Our target was a thioredoxin domain-containing protein from Pseudomonadota.

Its sequence: MSQFDLHHRIAEDPAPTLVFFTSPACAACRHLKLVLREVQARHPDWRIYEIDAEQEGGLVREFEVFHLPALFLFSDGNYHRALDCEARVEAIERAIEEALQLPPEEAP

The starting nanobody, numbered sequentially along the chain: QVQLVESGGGLVQPGGRLRLSCAASGFKFPVFTMQWYRQSPGTERELVAAITADGDLTDYGDSVKGRFTISRDNAKTTVYLEMNSLKPEDTATYYCSAIRLGRSYWGRGTQVTVSS

Modelled complex:
């Protein structure tokens, strides 16, 4: 998913949207993928997009990603917050739900 | 404060060329996708061209592909649109846009008129 594709999808969809950055060499990222597949199954109304940090230098620059995996939440087509939570289904669900109760943070 | 200021518009004959510039200030320009949109009276805004933050990818509307070229100079915080082989249907107000993390900024536009 390119920088153009992501902007378009976020702009057109008010649903809670999780964007996460990974690489093939990142073991924690592979585990997170499996967890997020289950989160998506439980929440078909959420959007979950994976960005390959090795392929998408424009997005890595845009999000100023320094560490992998990295997770970012959007709501109503706007940046909401970076997420820092355990890679577990319930932990991610709680982090998203709690973040949506808070005002959006200023983008980095 | 954020500013996007377009310039370089004007009246040109069919087959002519123009170069639009968009000077940006008040934001972290190198991390933004930059875009050109255009709009004629009675129509919706349409994407003309886009360029990624790192400059590695560009995209164009079908009607301008092969005739228009987008570029950026991050040191000058400026994005350009080189327009060649201009046609009457290219007549529109051209807007510079910057987008990052779902948020977009817009310039006020510059008029391009292609007429004999």
């Amino acid at each position: 998913m390119s920088q153009f594709d992501l902007h378009h999808r976020i702009a057109e969809d008010p649903a809670p949207t999780l964007v996460f950055f990974t690489s093939p060499a990142c073991a924690a990222c592979r585990h997170l993928k499996l967890v997020l597949r289950e989160v998506q199954a439980r929440h078909p109304d959420w959007r979950i997009y994976e960005i390959d940090a090795e392929q998408e230098g424009g997005l890595v620059r845009e999000f100023e990603v320094f560490h992998l995996p990295a997770l970012f939440l959007f709501s109503d087509g706007n940046y909401h917050r970076a997420l820092d939570c355990e890679a577990r289904v319930e932990a991610i669900e709680r982090a998203i739900e709690e973040a949506l109760q808070l005002p959006p943070e200023e983008a980095p | 404060q954020v500013q996007l200021v377009e310039s370089g518009g004007g009246l040109v004959q069919p087959g002519g060329r123009l170069r639009l510039s968009c000077a940006a200030s008040g934001f972290k320009f190198p991390v933004f996708t930059m875009q050109w949109y255009r709009q004629s009276p009675g129509t919706e805004r349409e994407l003309v061209a886009a360029i990624t933050a790192d400059g590695d990818l560009t995209d164009y509307g079908d009607s301008v592909k092969g005739r228009f070229t987008i570029s950026r100079d991050n040191a000058k915080t400026t994005v350009y649109l080189e327009m060649n082989s201009l046609k009457p249907e290219d007549t529109a107000t051209y807007y510079c846009s910057a987008i990052r993390l779902g948020r977009s900024y817009w310039g006020r536009g510059t008029q391009v008129t292609v007429s004999s």

All the structures and binding effects that follow were predicted by computation, and none was measured.

## Mutant 1: A53P and L57R

We began with A53P and L57R, both in the binder's CDR2 loop. The starting design had no reliable placement on the target, so neither Ala53 nor Leu57 had contacts to describe. The double mutant was predicted to leave the binder about as able to bind as before. Its placement was also uncertain, and the starting design remained our baseline, the design to beat.

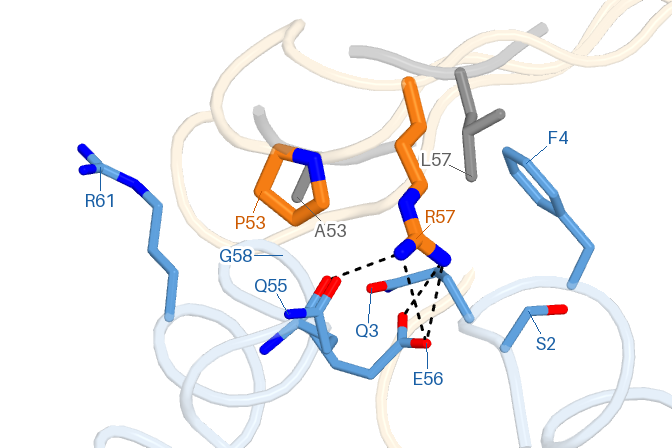
A53P and L57R near target residues including Gln3, Phe4, Glu56 and Arg61, with old side chains in gray, new ones in orange and the target's residues in blue. Throughout, dashed lines are the polar contacts of just the one model drawn; the description keeps to bonds found in a majority of the models.

## Mutant 2: D54K

D54K reversed the charge of Asp54, another CDR2 residue without an identifiable partner. The computed outcome was a binder likely looser than the baseline. There was still no dependable complex to explain why, and Asp54 stayed.

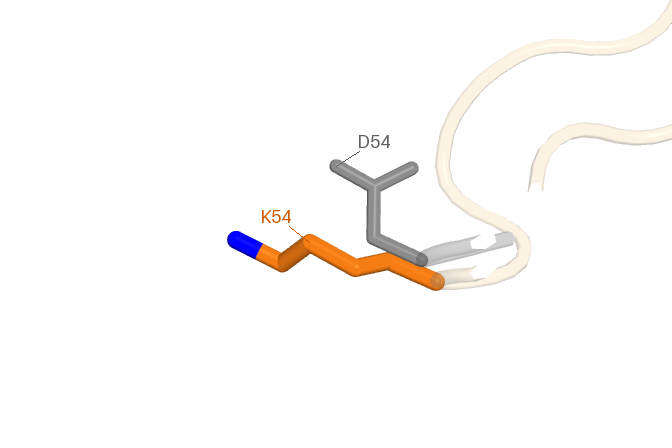
D54K, with the old binder laid onto the new pose and no target residue near enough to draw.

## Mutant 3: T33L and L57R

The binder was next changed by T33L in CDR1, together with L57R. Neither Thr33 nor Leu57 had contacts we could trust. What followed for predicted binding was a large enhancement.

Now we had an interface to read. Leu33 rested against the target's Gln3 and Phe4. Arg57 also lay against Phe4, while forming a hydrogen bond to the backbone of target Gln55 and a salt bridge with Glu56. Nonpolar packing around an aromatic ring, with a charge pair beside it, plausibly anchored the complex. L57R had brought no gain alongside A53P, but this comparison could not divide the credit. Both mutations entered the baseline.

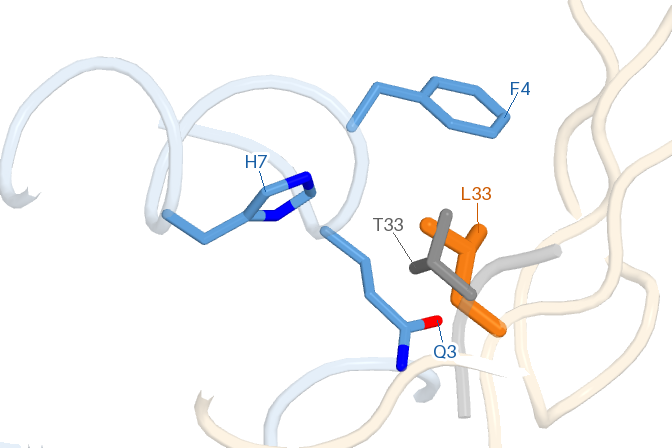
T33L with target Gln3, Phe4 and His7.

## Mutant 4: A53L

A53L enlarged Ala53, which sat against target Gly58 and Arg61 and hydrogen-bonded through its backbone to Gln3. This mutant was expected to leave the binder far less able to bind. It no longer had a credible position on the target. Alanine's methyl group can fit close against a helix at a glycine, and leucine probably needed more room than that spot offered. Ala53 stayed.

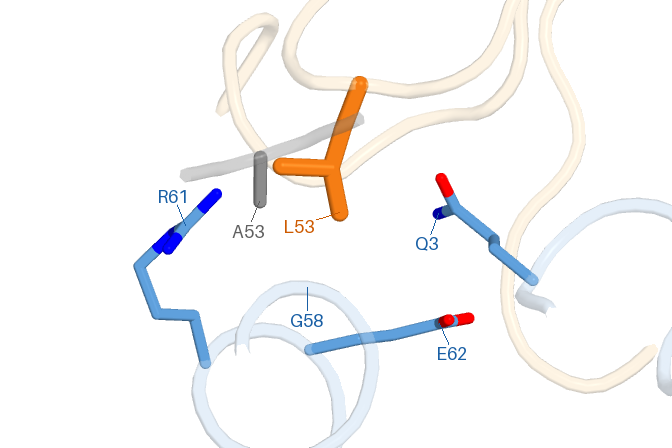
A53L with target Gln3, Gly58, Arg61 and Glu62.

## Mutant 5: V31I and L101I

Here V31I in CDR1 came with L101I in CDR3. Val31 had touched target Arg61 and Glu64. Leu101 had contacted Glu62, Phe63, Tyr79, Ala107 and Pro108, with a backbone hydrogen bond to Glu62. The prediction came back as a binder much looser than the baseline.

Ile31 only grazed target Gln3 and Glu62. Ile101 kept its hold on Glu62 and Phe63 but exchanged its other partners for His7 and Phe74. The binder's Ala53 and Asp54 lost packing against the target helix, although Asp54 and Arg100 gained salt bridges to target Arg61 and Glu62, respectively. Those charge pairs apparently could not make up for the disturbed fit. Neither mutation could be blamed alone, and both were dropped.

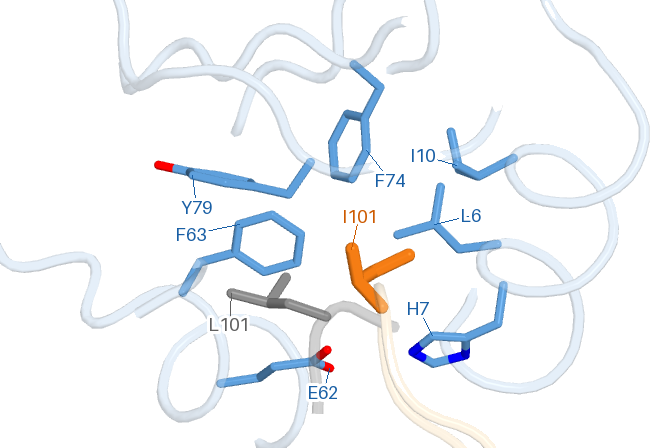
L101I with target residues including His7, Glu62, Phe63, Phe74 and Tyr79.

## Mutant 6: V31L

The binder was then changed by V31L alone, replacing the valine beside target Arg61 and Glu64. What followed for modelled binding was an enhancement.

Leu31 touched the same two residues. Elsewhere, the binder's Lys28 lost a salt bridge with Glu64, and Asp54 lost its packing against Arg61, so the contacts did not explain the gain. Perhaps leucine, which branches farther from the backbone, fitted better along the nonpolar stems of those charged side chains. V31L joined T33L and L57R in the baseline.

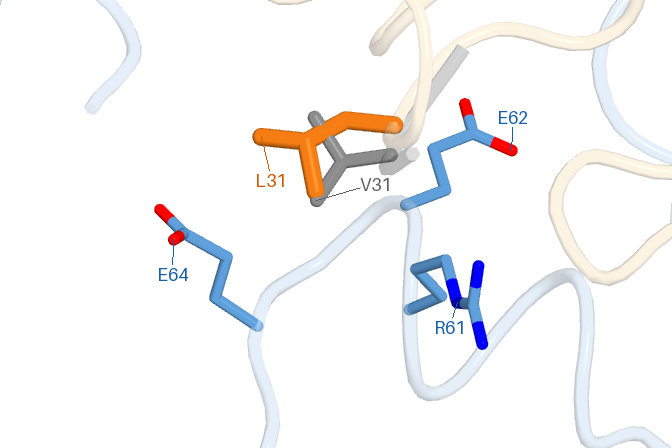
V31L with target Arg61, Glu62 and Glu64.

## Mutant 7: A53L

A53L came up again, now with Leu31 present. Ala53 still met target Gly58 and Arg61 and made its backbone hydrogen bond to Gln3. The mutation was predicted to leave the binder much less able to engage the target. Once more no trustworthy complex emerged, which strengthened the suspicion that space here was tight. The baseline held.

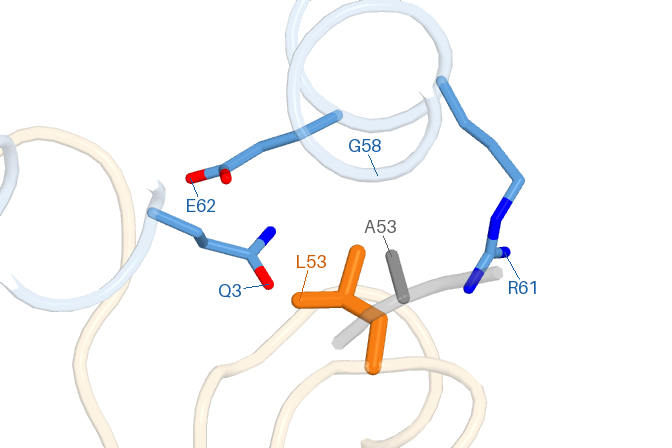
A53L with target Gln3, Gly58, Arg61 and Glu62.

## Mutant 8: R57F

R57F put an aromatic ring in place of the arginine that lay against target Phe4 and paired with Glu56. The computed outcome was a binder likely far looser than the baseline. Phe57 still touched Phe4, but the salt bridge was gone. That suggested that nonpolar contact alone was insufficient and that the positive charge mattered. Arg57 was retained.

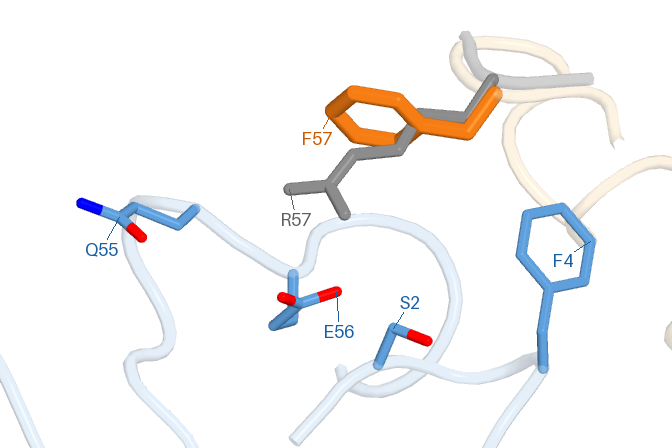
R57F with target Ser2, Phe4, Gln55 and Glu56.

## Mutant 9: A53P and L101I

The binder was changed by A53P and L101I together. Ala53 had linked target Gln3 with Gly58 and Arg61, while Leu101 had lain among Glu62, Phe63, Tyr79 and Ala107. What followed for predicted binding was impairment.

Pro53 merely brushed Gln3, and the hydrogen bond disappeared, as might be expected of a residue without a backbone NH. Ile101 lost target Tyr79 and picked up Phe74 and Pro108. The binder's Leu31 also came away from Arg61 and Glu64, and Asp54 from Gly57. Either mutation could have contributed, and neither was kept.

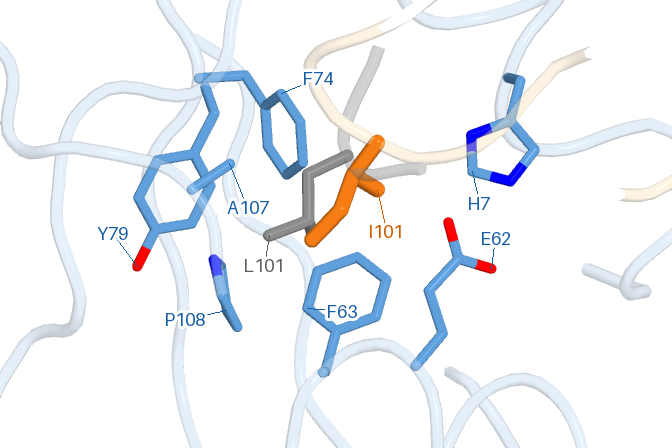
L101I with target residues including Glu62, Phe63, Phe74, Tyr79 and Pro108.

## Mutant 10: A50W and T52I

A50W and T52I added bulk to CDR2, where Ala50 touched target Phe4 and Thr52 touched both Gln3 and Phe4. The pair was expected to leave the binder far less able to bind.

Trp50 still met Phe4, but Ile52 reached only Gln3. The binder's Arg57 and Asp59 also lost Phe4, and Asp54 lost Gly58. There were gains, with binder Leu47 reaching Phe4 and Leu101 forming a hydrogen bond with Tyr79, backbone to backbone. Still, the added bulk probably disrupted the cluster around Phe4, though we could not say which mutation mattered more. Both were discarded.

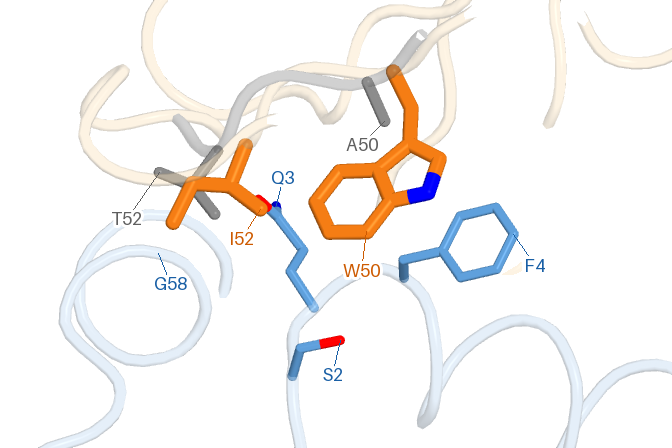
T52I and A50W with target Ser2, Gln3, Phe4 and Gly58.

## Mutant 11: I99L

I99L moved a branch point in Ile99, the CDR3 residue touching target His7. The modelled result was a binder likely looser than the baseline. Leu99 still touched His7, and binder Asp54 even regained contact with target Arg61, so the contacts offered no clear reason. Isoleucine's shape may simply have suited the histidine better, and it stayed.

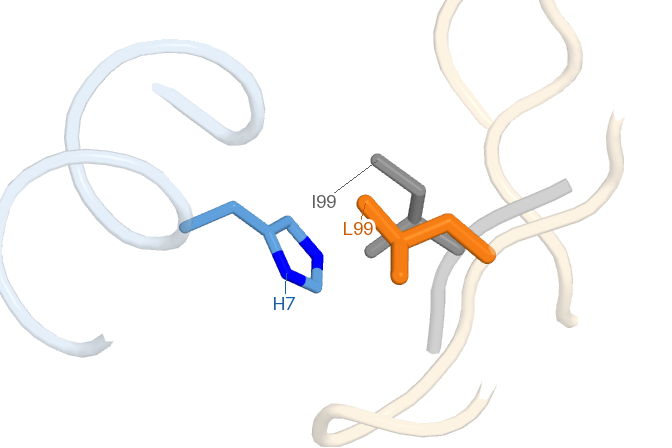
I99L with target His7.

## Mutant 12: L33T

The binder was changed by L33T, restoring the original threonine where leucine had rested against target Gln3 and Phe4. What followed for computed binding was a large impairment.

Thr33 touched target His7 instead, and binder Ala53 lost its hydrogen bond to Gln3. This reversal isolated one half of the earlier double mutation: Leu33 mattered even with Arg57 present. Its larger nonpolar side chain probably helped seat the target's N-terminal segment against CDR2. Leu33 remained.

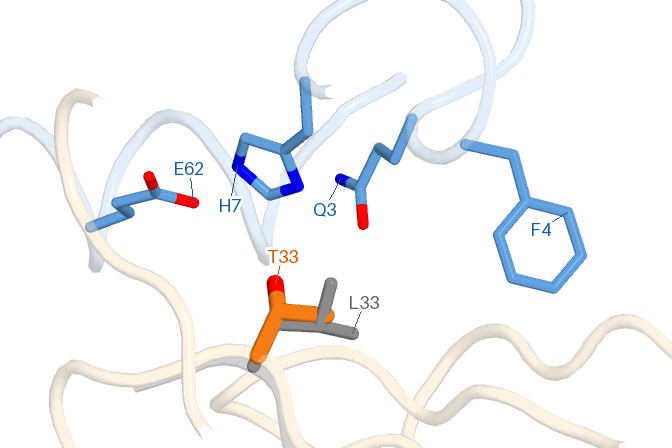
L33T with target Gln3, Phe4, His7 and Glu62.

## Mutant 13: L101M

L101M offered a flexible, unbranched side chain where leucine contacted target Glu62, Phe63, Tyr79 and Ala107. This mutant was predicted to leave the binder about as able to bind as the baseline.

Met101 preserved those contacts and the backbone hydrogen bond to Glu62, and added Phe74 and Pro108. This largely hydrophobic patch seemed to accept either residue, with methionine's reach perhaps offset by the cost of ordering a flexible chain. With no clear gain, Leu101 stayed.

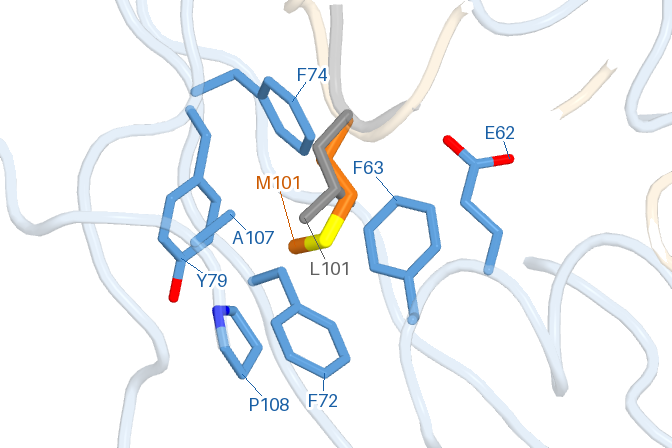
L101M with target residues including Glu62, Phe63, Phe74, Tyr79, Ala107 and Pro108.

## Mutant 14: L31R

L31R introduced a positive charge where leucine lay against target Arg61 and Glu64. The calculation returned a binder likely much looser than the baseline.

The whole binder shifted, and Arg31 hydrogen-bonded to the backbone of target Pro108. Binder Ala53 lost its bond to Gln3 and its contact with Arg61, while Asp54 left Gly57. A new salt bridge from Asp54 to target Arg61 and a backbone hydrogen bond from Leu101 to target His7 apparently did not compensate. Arginine's length, or repulsion from Arg61, may have outweighed any attraction to Glu64. Leu31 was kept.

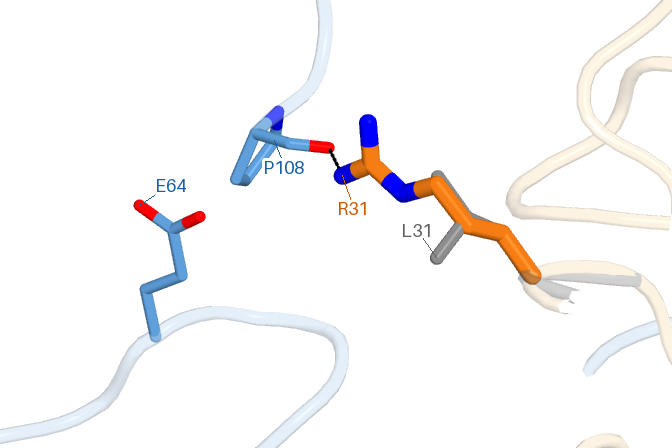
L31R with target Glu64 and Pro108, the old binder laid onto the new pose.

## Mutant 15: A50I

The binder was changed by A50I alone, enlarging the alanine beside target Phe4. What followed for predicted binding was a severe impairment. Ile50 still touched Phe4, so the contacts did not reveal the cause. Taken with the earlier tryptophan-containing mutant, the result suggested that a small residue here left room for the target's ring. Ala50 stayed.

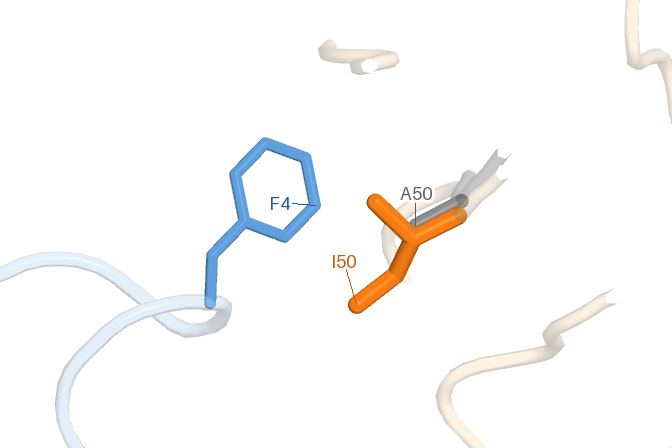
A50I with target Phe4.

## Mutant 16: L33R and I99M

L33R and I99M replaced the leucine against target Gln3 and Phe4 and the isoleucine against His7. Together they were expected to leave the binder far less able to bind.

Arg33 kept Gln3, contacted and hydrogen-bonded to His7, and formed a salt bridge with target Glu62, but it lost Phe4. Met99 found no lasting partner, and binder Leu101 lost target Tyr79. New polar interactions seemed a poor exchange for nonpolar packing, although the effects of the two mutations could not be separated. Neither was carried forward.

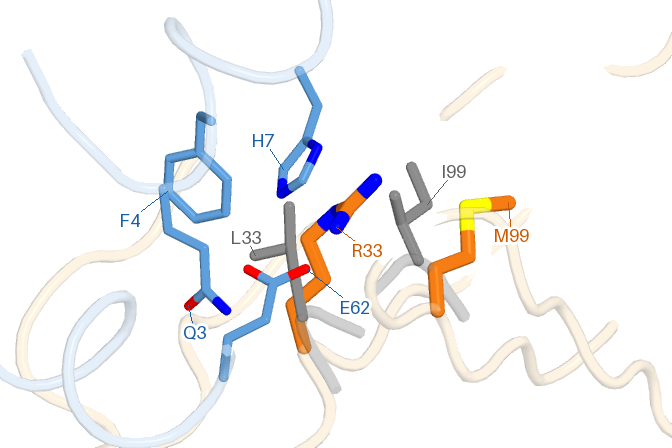
L33R and I99M with target Gln3, Phe4, His7 and Glu62.

## The design and its lessons

The best design overall was mutant 6, carrying V31L, T33L and L57R. It had a confidently modelled interface and was predicted to bind far better than the starting nanobody.

Its sequence: QVQLVESGGGLVQPGGRLRLSCAASGFKFPLFLMQWYRQSPGTERELVAAITADGDRTDYGDSVKGRFTISRDNAKTTVYLEMNSLKPEDTATYYCSAIRLGRSYWGRGTQVTVSS

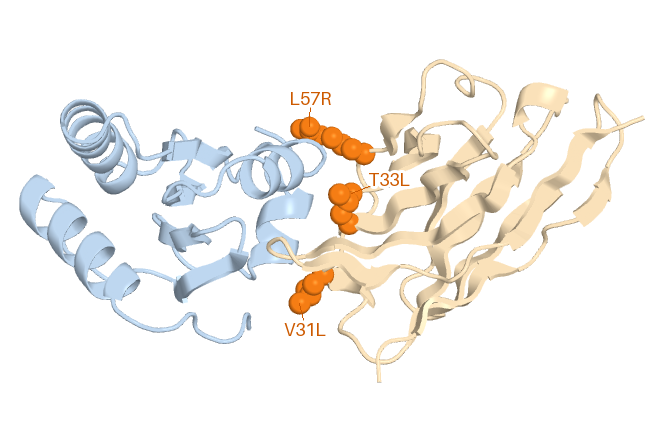
The whole final complex, with the target in pale blue, the binder in pale orange and the side chains from V31L, T33L and L57R as orange spheres.

So what did this target want from a binder? The predictions favored a close fit around its Gln3 and Phe4, supplied by the binder's Leu33, Ala50, Thr52, Arg57 and Asp59. That meant a hydrophobic leucine at 33, a small side chain at 50, and a positive charge at 57 to pair with target Glu56.

Along the target's stretch from Gly57 to Glu64, they favored leucine at binder position 31 and a small alanine at 53, with its backbone free to bond to Gln3. Binder Asp54 and Arg100 added polar contacts there, though Asp54 was varied only before a clear interface existed and Arg100 never was. In CDR3, they favored isoleucine at 99 against target His7, and leucine or methionine at 101 against Phe63 and Tyr79.

The predictions argued against bulk at 50 or 53, arginine at 31, threonine at 33, and giving up the charge at 57. Proline at 53, isoleucine at 31 or 101, and arginine at 33 were also suspect, but appeared only in double mutants. Above all, the predictions favored preserving snug packing, because mutants that gained salt bridges while losing that fit repeatedly fared worse.